Client: What surface of the target does this minibinder cover? The target is a CRM domain-containing protein from Bacilli.

Its sequence is: MNLTGKQKRFLRSKAHHLNPIFQIGKNGLNKEVIVQINEALEKRELIKVGLLQNTDEVAQDVADALEKEIGCNAVQVIGRVIVLFKKSNQEKYQRISTEIPRAK

The 69-residue starting binder is: QEESESSREYYELLFRSLNEFLYIFGASPEQAERFQQEFKRQMQKYEQDEDQAQRAFLQMTREVRKELQ

Predicted structure:
Amino acid sequence: MNLTGKQKRFLRSKAHHLNPIFQIGKNGLNKEVIVQINEALEKRELIKVGLLQNTDEVAQDVADALEKEIGCNAVQVIGRVIVLFKKSNQEKYQRISTEIPRAK
Amino acid sequence: QEESESSREYYELLFRSLNEFLYIFGASPEQAERFQQEFKRQMQKYEQDEDQAQRAFLQMTREVRKELQ
Repeated sequence: MNLTGKQKRFLRSKAHHLNPIFQIGKNGLNKEVIVQINEALEKRELIKVGLLQNTDEVAQDVADALEKEIGCNAVQVIGRVIVLFKKSNQEKYQRISTEIPRAK
Repeated sequence: QEESESSREYYELLFRSLNEFLYIFGASPEQAERFQQEFKRQMQKYEQDEDQAQRAFLQMTREVRKELQ
């Protein structure tokens, strides 16, 4: 999904209070982790994931991989925390995506 | 500063993440307590092994998904 700067700022604001739902360790991303992250995005649309200090991964590289593998948007990368957004396919879970400021 | 991590820090990060996962997937208080107690038991077993602690976390989230689907 192509997000404008205004839309990204909105999402970052909505994400401010979230706790990470996953911690990525030294084994990095694998298929199971990716599947679980995608399922969480389907239910919540906006989540945080963290990297444990024992990982050799660079947070931006992980964010890029998640965007590629899941089709989500990494709307913020700060330190070891990544904020991800993906519009849910199920209307009952589309809460964040219905609140995003419209693009002109 | 981030290099002064301890196994207690890994445990706390994983436990917080499990609780958020339980919330997203709609665990009842009773279900959440059961998963939380099992997680604590696993973390005591793997106290100084971050890789095994993370594997136990991933197994736990897998079981949460199965039970709460």

Consultant: It covers a short strand bearing target Phe22 and Gln23, the nearby loops, and a helix face that includes target Gln36, Glu39 and Lys43. The binder lays its first and third helices against them. All structures and outcomes here are computed predictions, not measurements. Each step is compared with the reference, the best design so far, which is initially the starting binder.

Client: The first mutation puts glutamine in place of Tyr10, a first-helix residue that rests on target Leu52 and Asn54 and hydrogen-bonds to the latter's backbone. Is this variant predicted to be the better binder?

Consultant: No, predicted comparable, so the reference stays. Gln10 keeps only the Leu52 contact, while binder Thr61 gains one with target Phe22. The tyrosine's hydrogen bond appears dispensable.

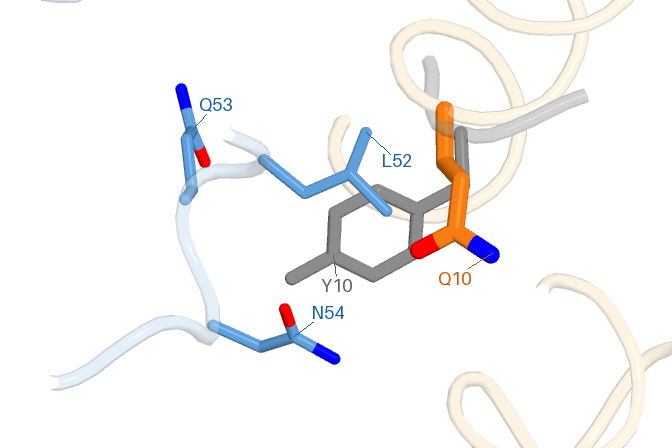
Glutamine (orange) in place of Tyr10 (gray), with target Leu52, Gln53 and Asn54 in blue. Each close-up shows one of several predicted models, with close polar atoms joined by dashes; the description keeps to bonds found in a majority of the models.

Client: Binder Glu20, in the first helix, lies against target Asn19 and Ile21 and forms a salt bridge with Arg44. Should asparagine in its place be considered a downgrade?

Consultant: Yes, a large predicted downgrade, with no reliable placement on the target. Asparagine is shorter and neutral, so losing the charge pair with Arg44 is a likely cause.

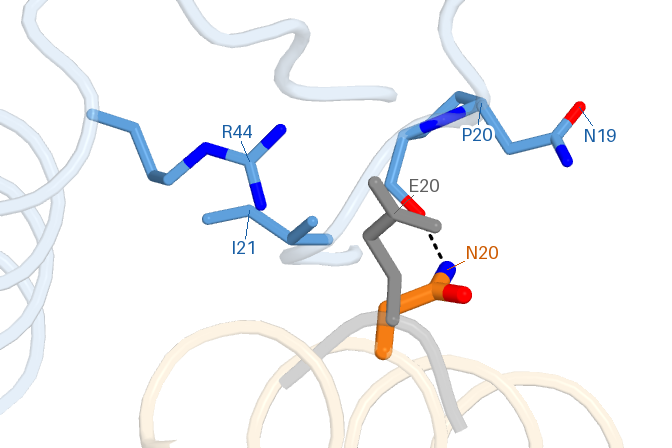
Asparagine in place of Glu20, with target Asn19, Pro20, Ile21 and Arg44.

Client: In the third helix, Asp51 hydrogen-bonds to target Asn27. Would valine in its place make binding weaker or stronger?

Consultant: Weaker, the prediction says, and the bound arrangement is uncertain. Valine's side chain cannot form that bond and is less suited to a helix; either could contribute.

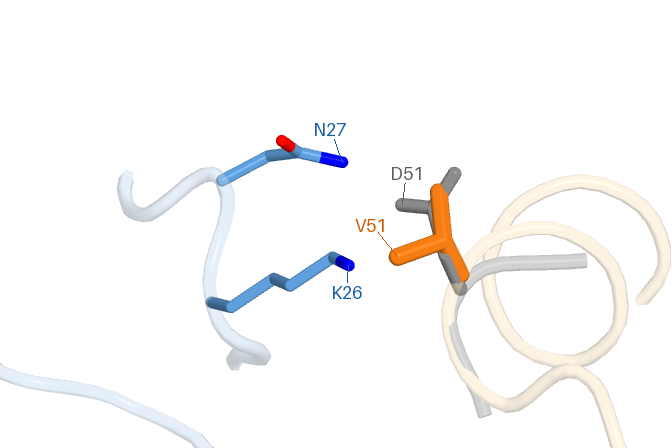
Valine in place of Asp51, overlaid on the reference pose, with target Lys26 and Asn27.

Client: Leu58, on the same helix, sits against target Phe22 and Val33. What is the impact of isoleucine in its place?

Consultant: Predicted binding strength is essentially unaffected, and leucine stays. Ile58 touches target Phe22 and Glu32, and its backbone hydrogen-bonds to target Gln36. Binder Tyr10 loses its packing against target Asn54, as does Leu13 against target Leu52. The gains and losses may cancel.

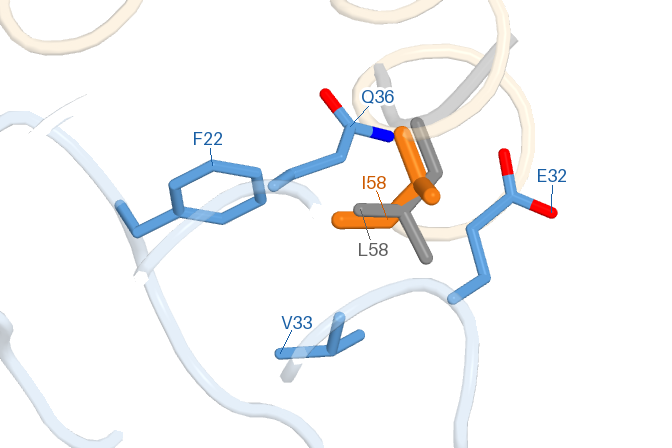
Isoleucine in place of Leu58, with target Phe22, Glu32, Val33 and Gln36.

Client: Arg55, also in the third helix, only grazes target Asn27. True or false: with histidine in its place, the binder no longer binds as well.

Consultant: False; it is expected to bind about as well, and the reference stands. His55 makes no lasting contact, binder Asp51 gains a salt bridge with target Lys26, and Tyr10 loses its packing with target Asn54. Position 55 seems peripheral.

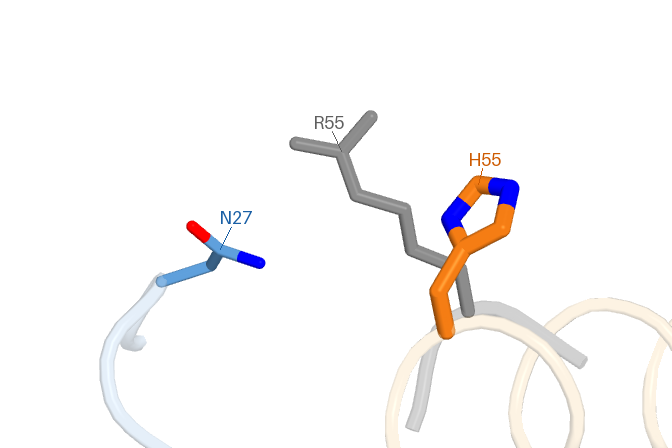
Histidine in place of Arg55, with target Asn27.

Client: A quick check on histidine in place of Thr61, which hydrogen-bonds from the third helix to target Gln36: gain, loss or wash?

Consultant: A predicted loss, without a dependable pose. Histidine can form hydrogen bonds, but its ring may be too bulky to reproduce threonine's geometry.

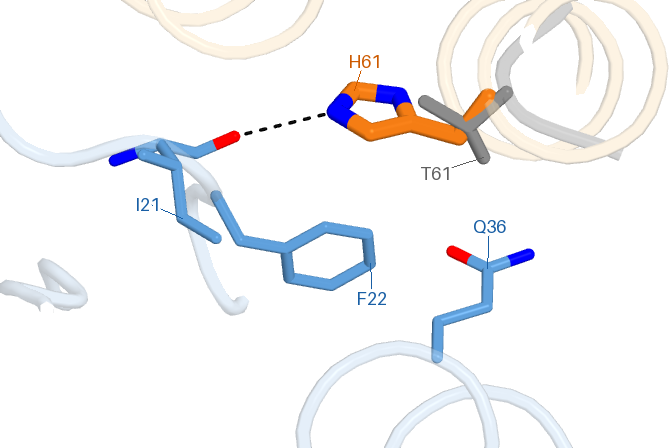
Histidine in place of Thr61, with target Ile21, Phe22 and Gln36.

Client: Ser17, in the first helix, touches target Ile21 and hydrogen-bonds to target Gln23 and the backbone of Pro20. Is leucine in its place predicted to give a better binder?

Consultant: No, predicted far worse, and its contacts cannot be assigned with confidence. Leucine's side chain can make neither bond and probably crowds a spot where the helix approaches the target closely.

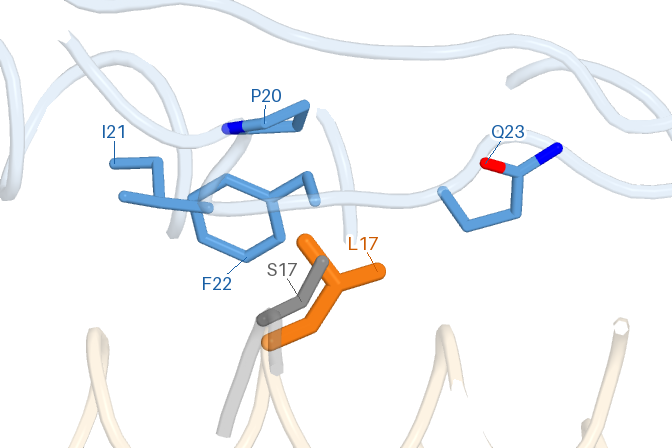
Leucine in place of Ser17, with target Pro20, Ile21, Phe22 and Gln23.

Client: Back to Thr61 and its bond with target Gln36. Should aspartate in its place count as a downgrade?

Consultant: Yes, a severe one by prediction, with no clear binding mode. A charge near target Phe22 may be costly to shield from water. Together with the histidine result, this suggests a preference for a small, neutral side chain.

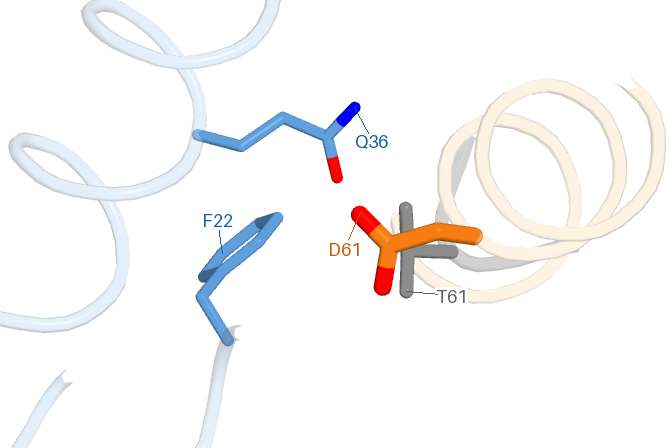
Aspartate in place of Thr61, overlaid on the reference pose, with target Phe22 and Gln36.

Client: Phe25, in the first helix, leans on target Lys43. Would the variant with histidine in its place bind more weakly or more strongly?

Consultant: Much more weakly, as modelled, and no trustworthy pose emerges. The phenyl ring plausibly covers the lysine's hydrocarbon stretch, which a smaller, more polar ring would do poorly.

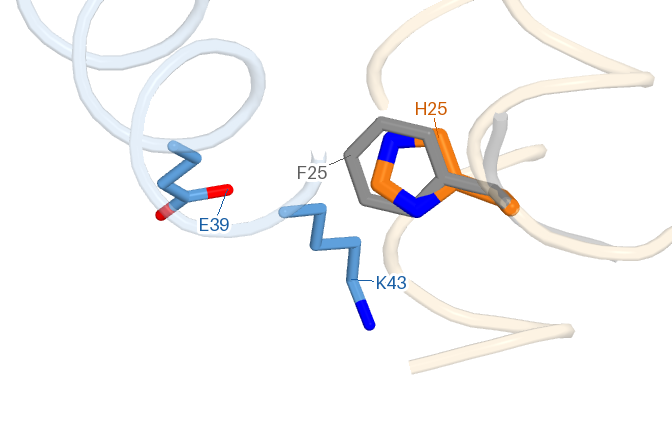
Histidine in place of Phe25, overlaid on the reference pose, with target Glu39 and Lys43.

Client: One turn earlier, binder Phe21 meets target Phe22. How does aspartate in place of Phe21 affect binding?

Consultant: Computed binding strength drops sharply, leaving the binder's placement unresolved. The likely reason is that a charge replaces an aromatic ring in a hydrophobic patch.

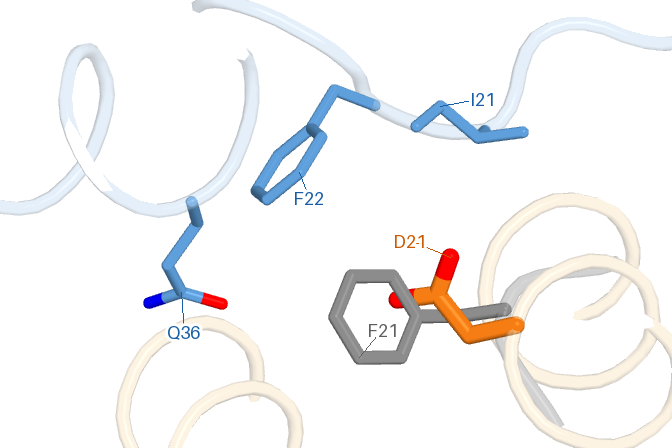
Aspartate in place of Phe21, overlaid on the reference pose, with target Ile21, Phe22 and Gln36.

Client: Now take methionine in place of Phe21, that same partner of target Phe22. True or false: the binder no longer matches the reference.

Consultant: True, it is predicted to bind less well, again with an uncertain pose. The penalty is milder than with aspartate, so hydrophobicity probably helps, but the flat ring's shape seems to matter too.

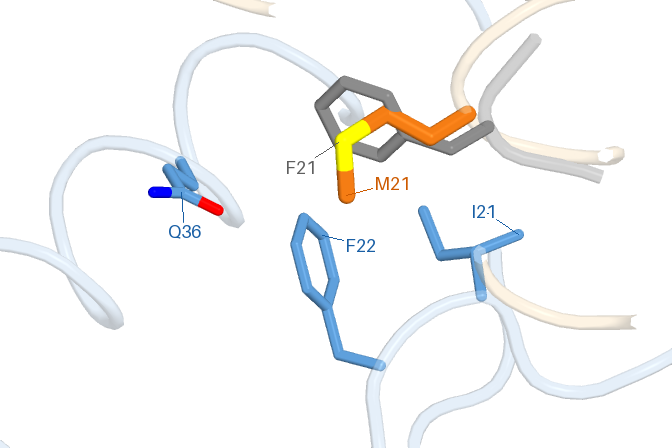
Methionine in place of Phe21, with target Ile21, Phe22 and Gln36.

Client: Tyrosine in place of Glu5, a binder loop residue with no stable target contact: gain, loss or wash?

Consultant: A predicted wash, so it is not kept. Tyr5 finds no lasting partner either, which probably explains the result. Elsewhere, binder Phe21 picks up target Ile21, while Tyr10 stops packing against target Asn54.

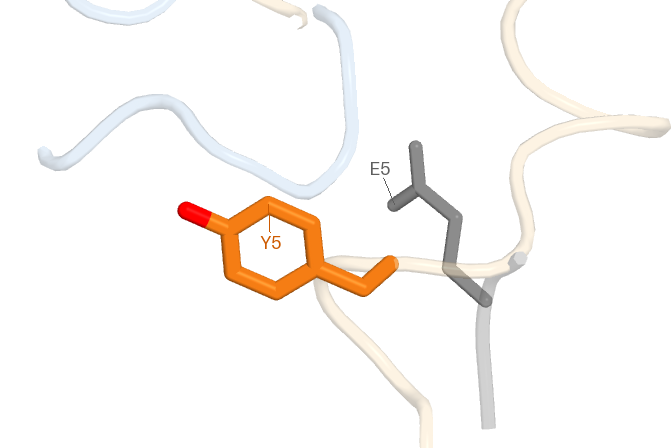
Tyrosine in place of Glu5, with the earlier binder overlaid on the new pose and no target residue close enough to draw.

Client: Ile24, in the first helix, nestles against target Ile21, Lys43 and Arg44. Is the variant with valine in its place predicted to be the better binder?

Consultant: Yes, predicted better, and it becomes the reference. Val24 keeps target Ile21 and Arg44 but releases Lys43, and binder Phe21 gains target Ile21. A smaller branched side chain may let the helix seat more comfortably. However, the same Phe21 contact appears with Tyr5 without benefit, so the contacts do not fully explain the gain.

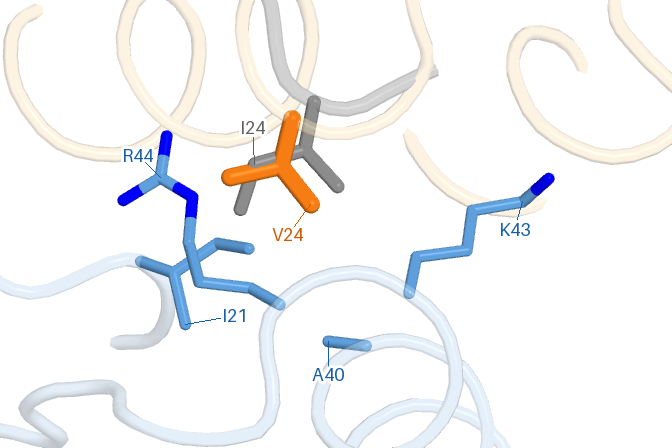
Valine in place of Ile24, with target Ile21, Ala40, Lys43 and Arg44.

Client: With Val24 carried forward, the next step puts proline in place of Glu5, which still has no regular target partner. Is that a downgrade?

Consultant: No, essentially a lateral move in the predictions, so glutamate stays. Pro5 does not engage the target either, and this loop seems tolerant of very different side chains.

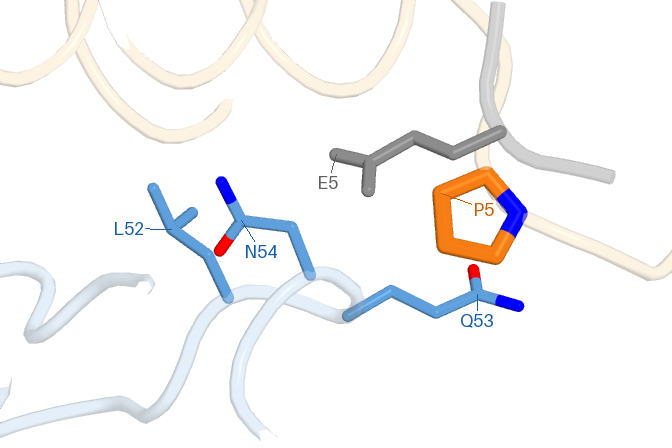
Proline in place of Glu5, with target Leu52, Gln53 and Asn54.

Client: In this reference, first-helix Leu13 only brushes target Gln23 and Leu52. Would isoleucine in its place weaken or strengthen binding?

Consultant: Probably neither; the two are modelled as roughly equal, and leucine is retained. Ile13 settles against Gln23, but rearranging the same hydrophobic bulk apparently adds little.

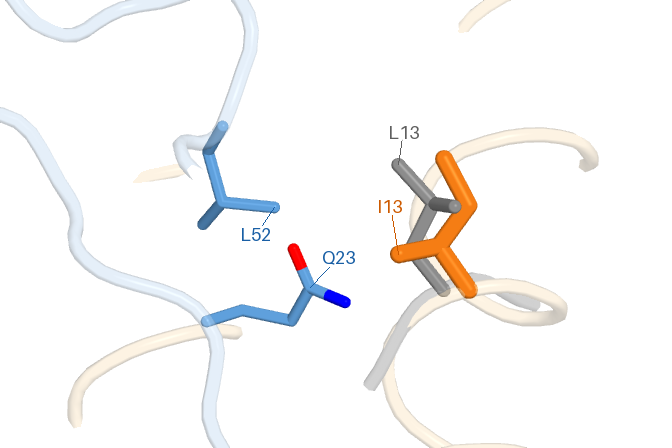
Isoleucine in place of Leu13, with target Gln23 and Leu52.

Client: Glu50, in the third helix, touches and hydrogen-bonds to target Asn54. What is the impact of arginine in its place?

Consultant: Predicted binding strength decreases. Arg50 loses the bond and only skims Asn54. Its longer side chain may fit poorly, and its positive charge may be unwelcome near target Lys26.

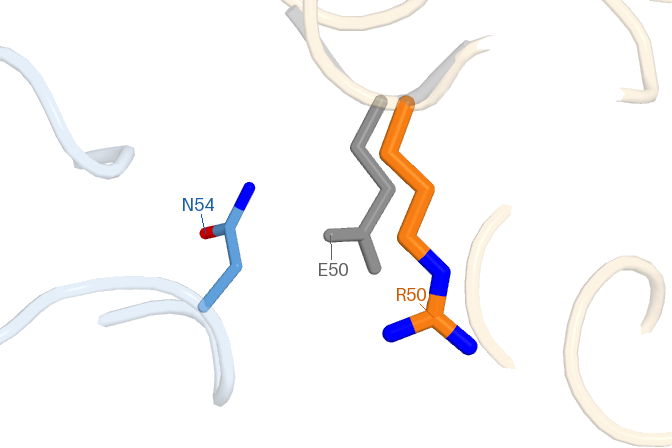
Arginine in place of Glu50, with target Asn54.

Client: Leu14, in the first helix, rests against target Gln23. True or false: with tyrosine in its place, the binder no longer binds as well.

Consultant: False; it is predicted to bind far better and becomes the reference. Tyr14 keeps Gln23 and also reaches target Leu52, suggesting that the larger ring fills space between them. The third helix's contacts change too. Binder Glu50 gains a hydrogen bond to the backbone of target Lys26, binder Gln54 switches its bond from the target Gln23 backbone to Asn27, and binder Leu58 leaves target Phe22. That rearrangement may contribute.

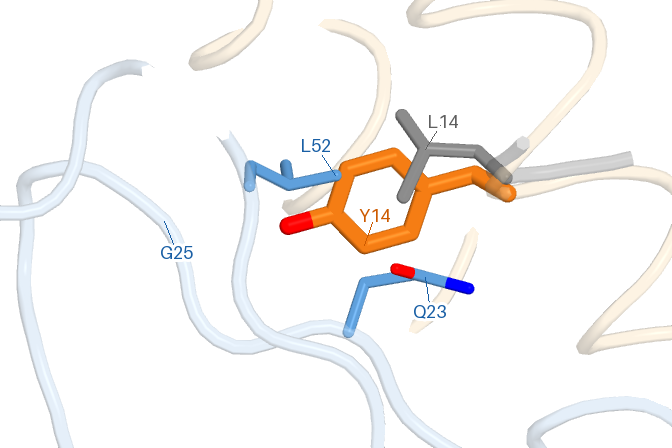
Tyrosine in place of Leu14, with target Gln23, Gly25 and Leu52.

Client: With Tyr14 and Val24 retained, consider lysine in place of the binder's own Gln36, a second-helix residue without a persistent target contact. Gain, loss or wash?

Consultant: A predicted loss, although Lys36 also stays off the interface. Binder Val24 gains target Ala40, and Arg62 gains packing with target Glu32. Meanwhile, binder Tyr10, Leu13 and Arg16 lose their packing with target Asn54, Leu52 and Asn19, respectively. An indirect effect on the helix bundle is possible, but the contacts give no clear cause.

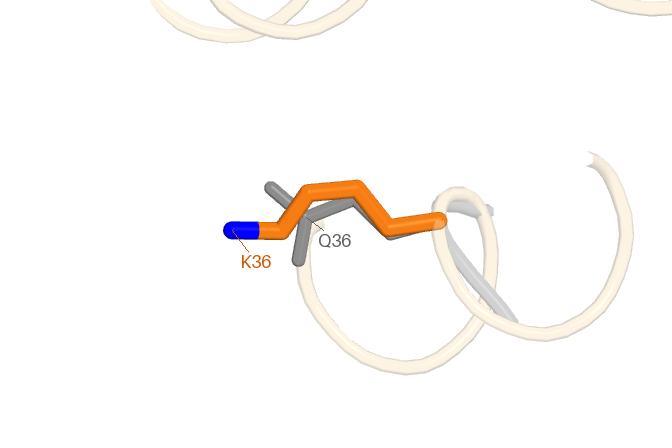
Lysine in place of binder Gln36, with no target residue close enough to draw.

Client: Which design comes out best overall?

Consultant: The one with tyrosine in place of Leu14 and valine in place of Ile24. It is predicted to bind far better than the starting design, with a confidently modelled interface.

Its sequence is: QEESESSREYYELYFRSLNEFLYVFGASPEQAERFQQEFKRQMQKYEQDEDQAQRAFLQMTREVRKELQ

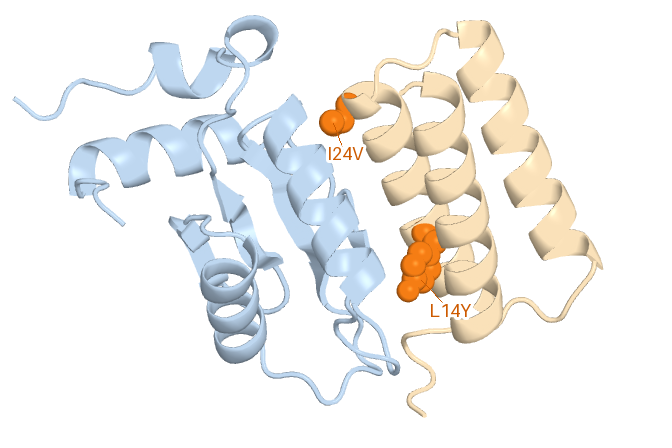
The final complex, with the target pale blue, the binder pale orange, and the mutated side chains Tyr14 and Val24 as orange spheres.

Client: So what does this target want from a binder?

Consultant: The predictions favor a first helix with side chains closely matched in size to their sites. That means an aromatic ring at binder position 14 spanning target Gln23 and Leu52, phenylalanine at 21 against target Ile21 and Phe22, a compact valine at 24, and phenylalanine at 25 against the target helix. Among these sit two polar anchors: small Ser17, bonding to target Gln23 and the Pro20 backbone, and acidic Glu20, pairing with target Arg44.

On the third helix, they favor acidic residues at 50 and 51, facing target Lys26, Asn27 and Asn54, and a small, neutral hydrogen-bonding residue at 61 for target Gln36. Binder positions 5, 10, 13, 55 and 58 tolerate the mutations tried, without predicted benefit.

They argue against bulk at 17, bulk or charge at 61, removing the acids at 20, 50 or 51, and replacing the phenyl rings at 21 or 25. They also disfavor lysine at binder position 36, so even a residue outside the interface is not necessarily free to change.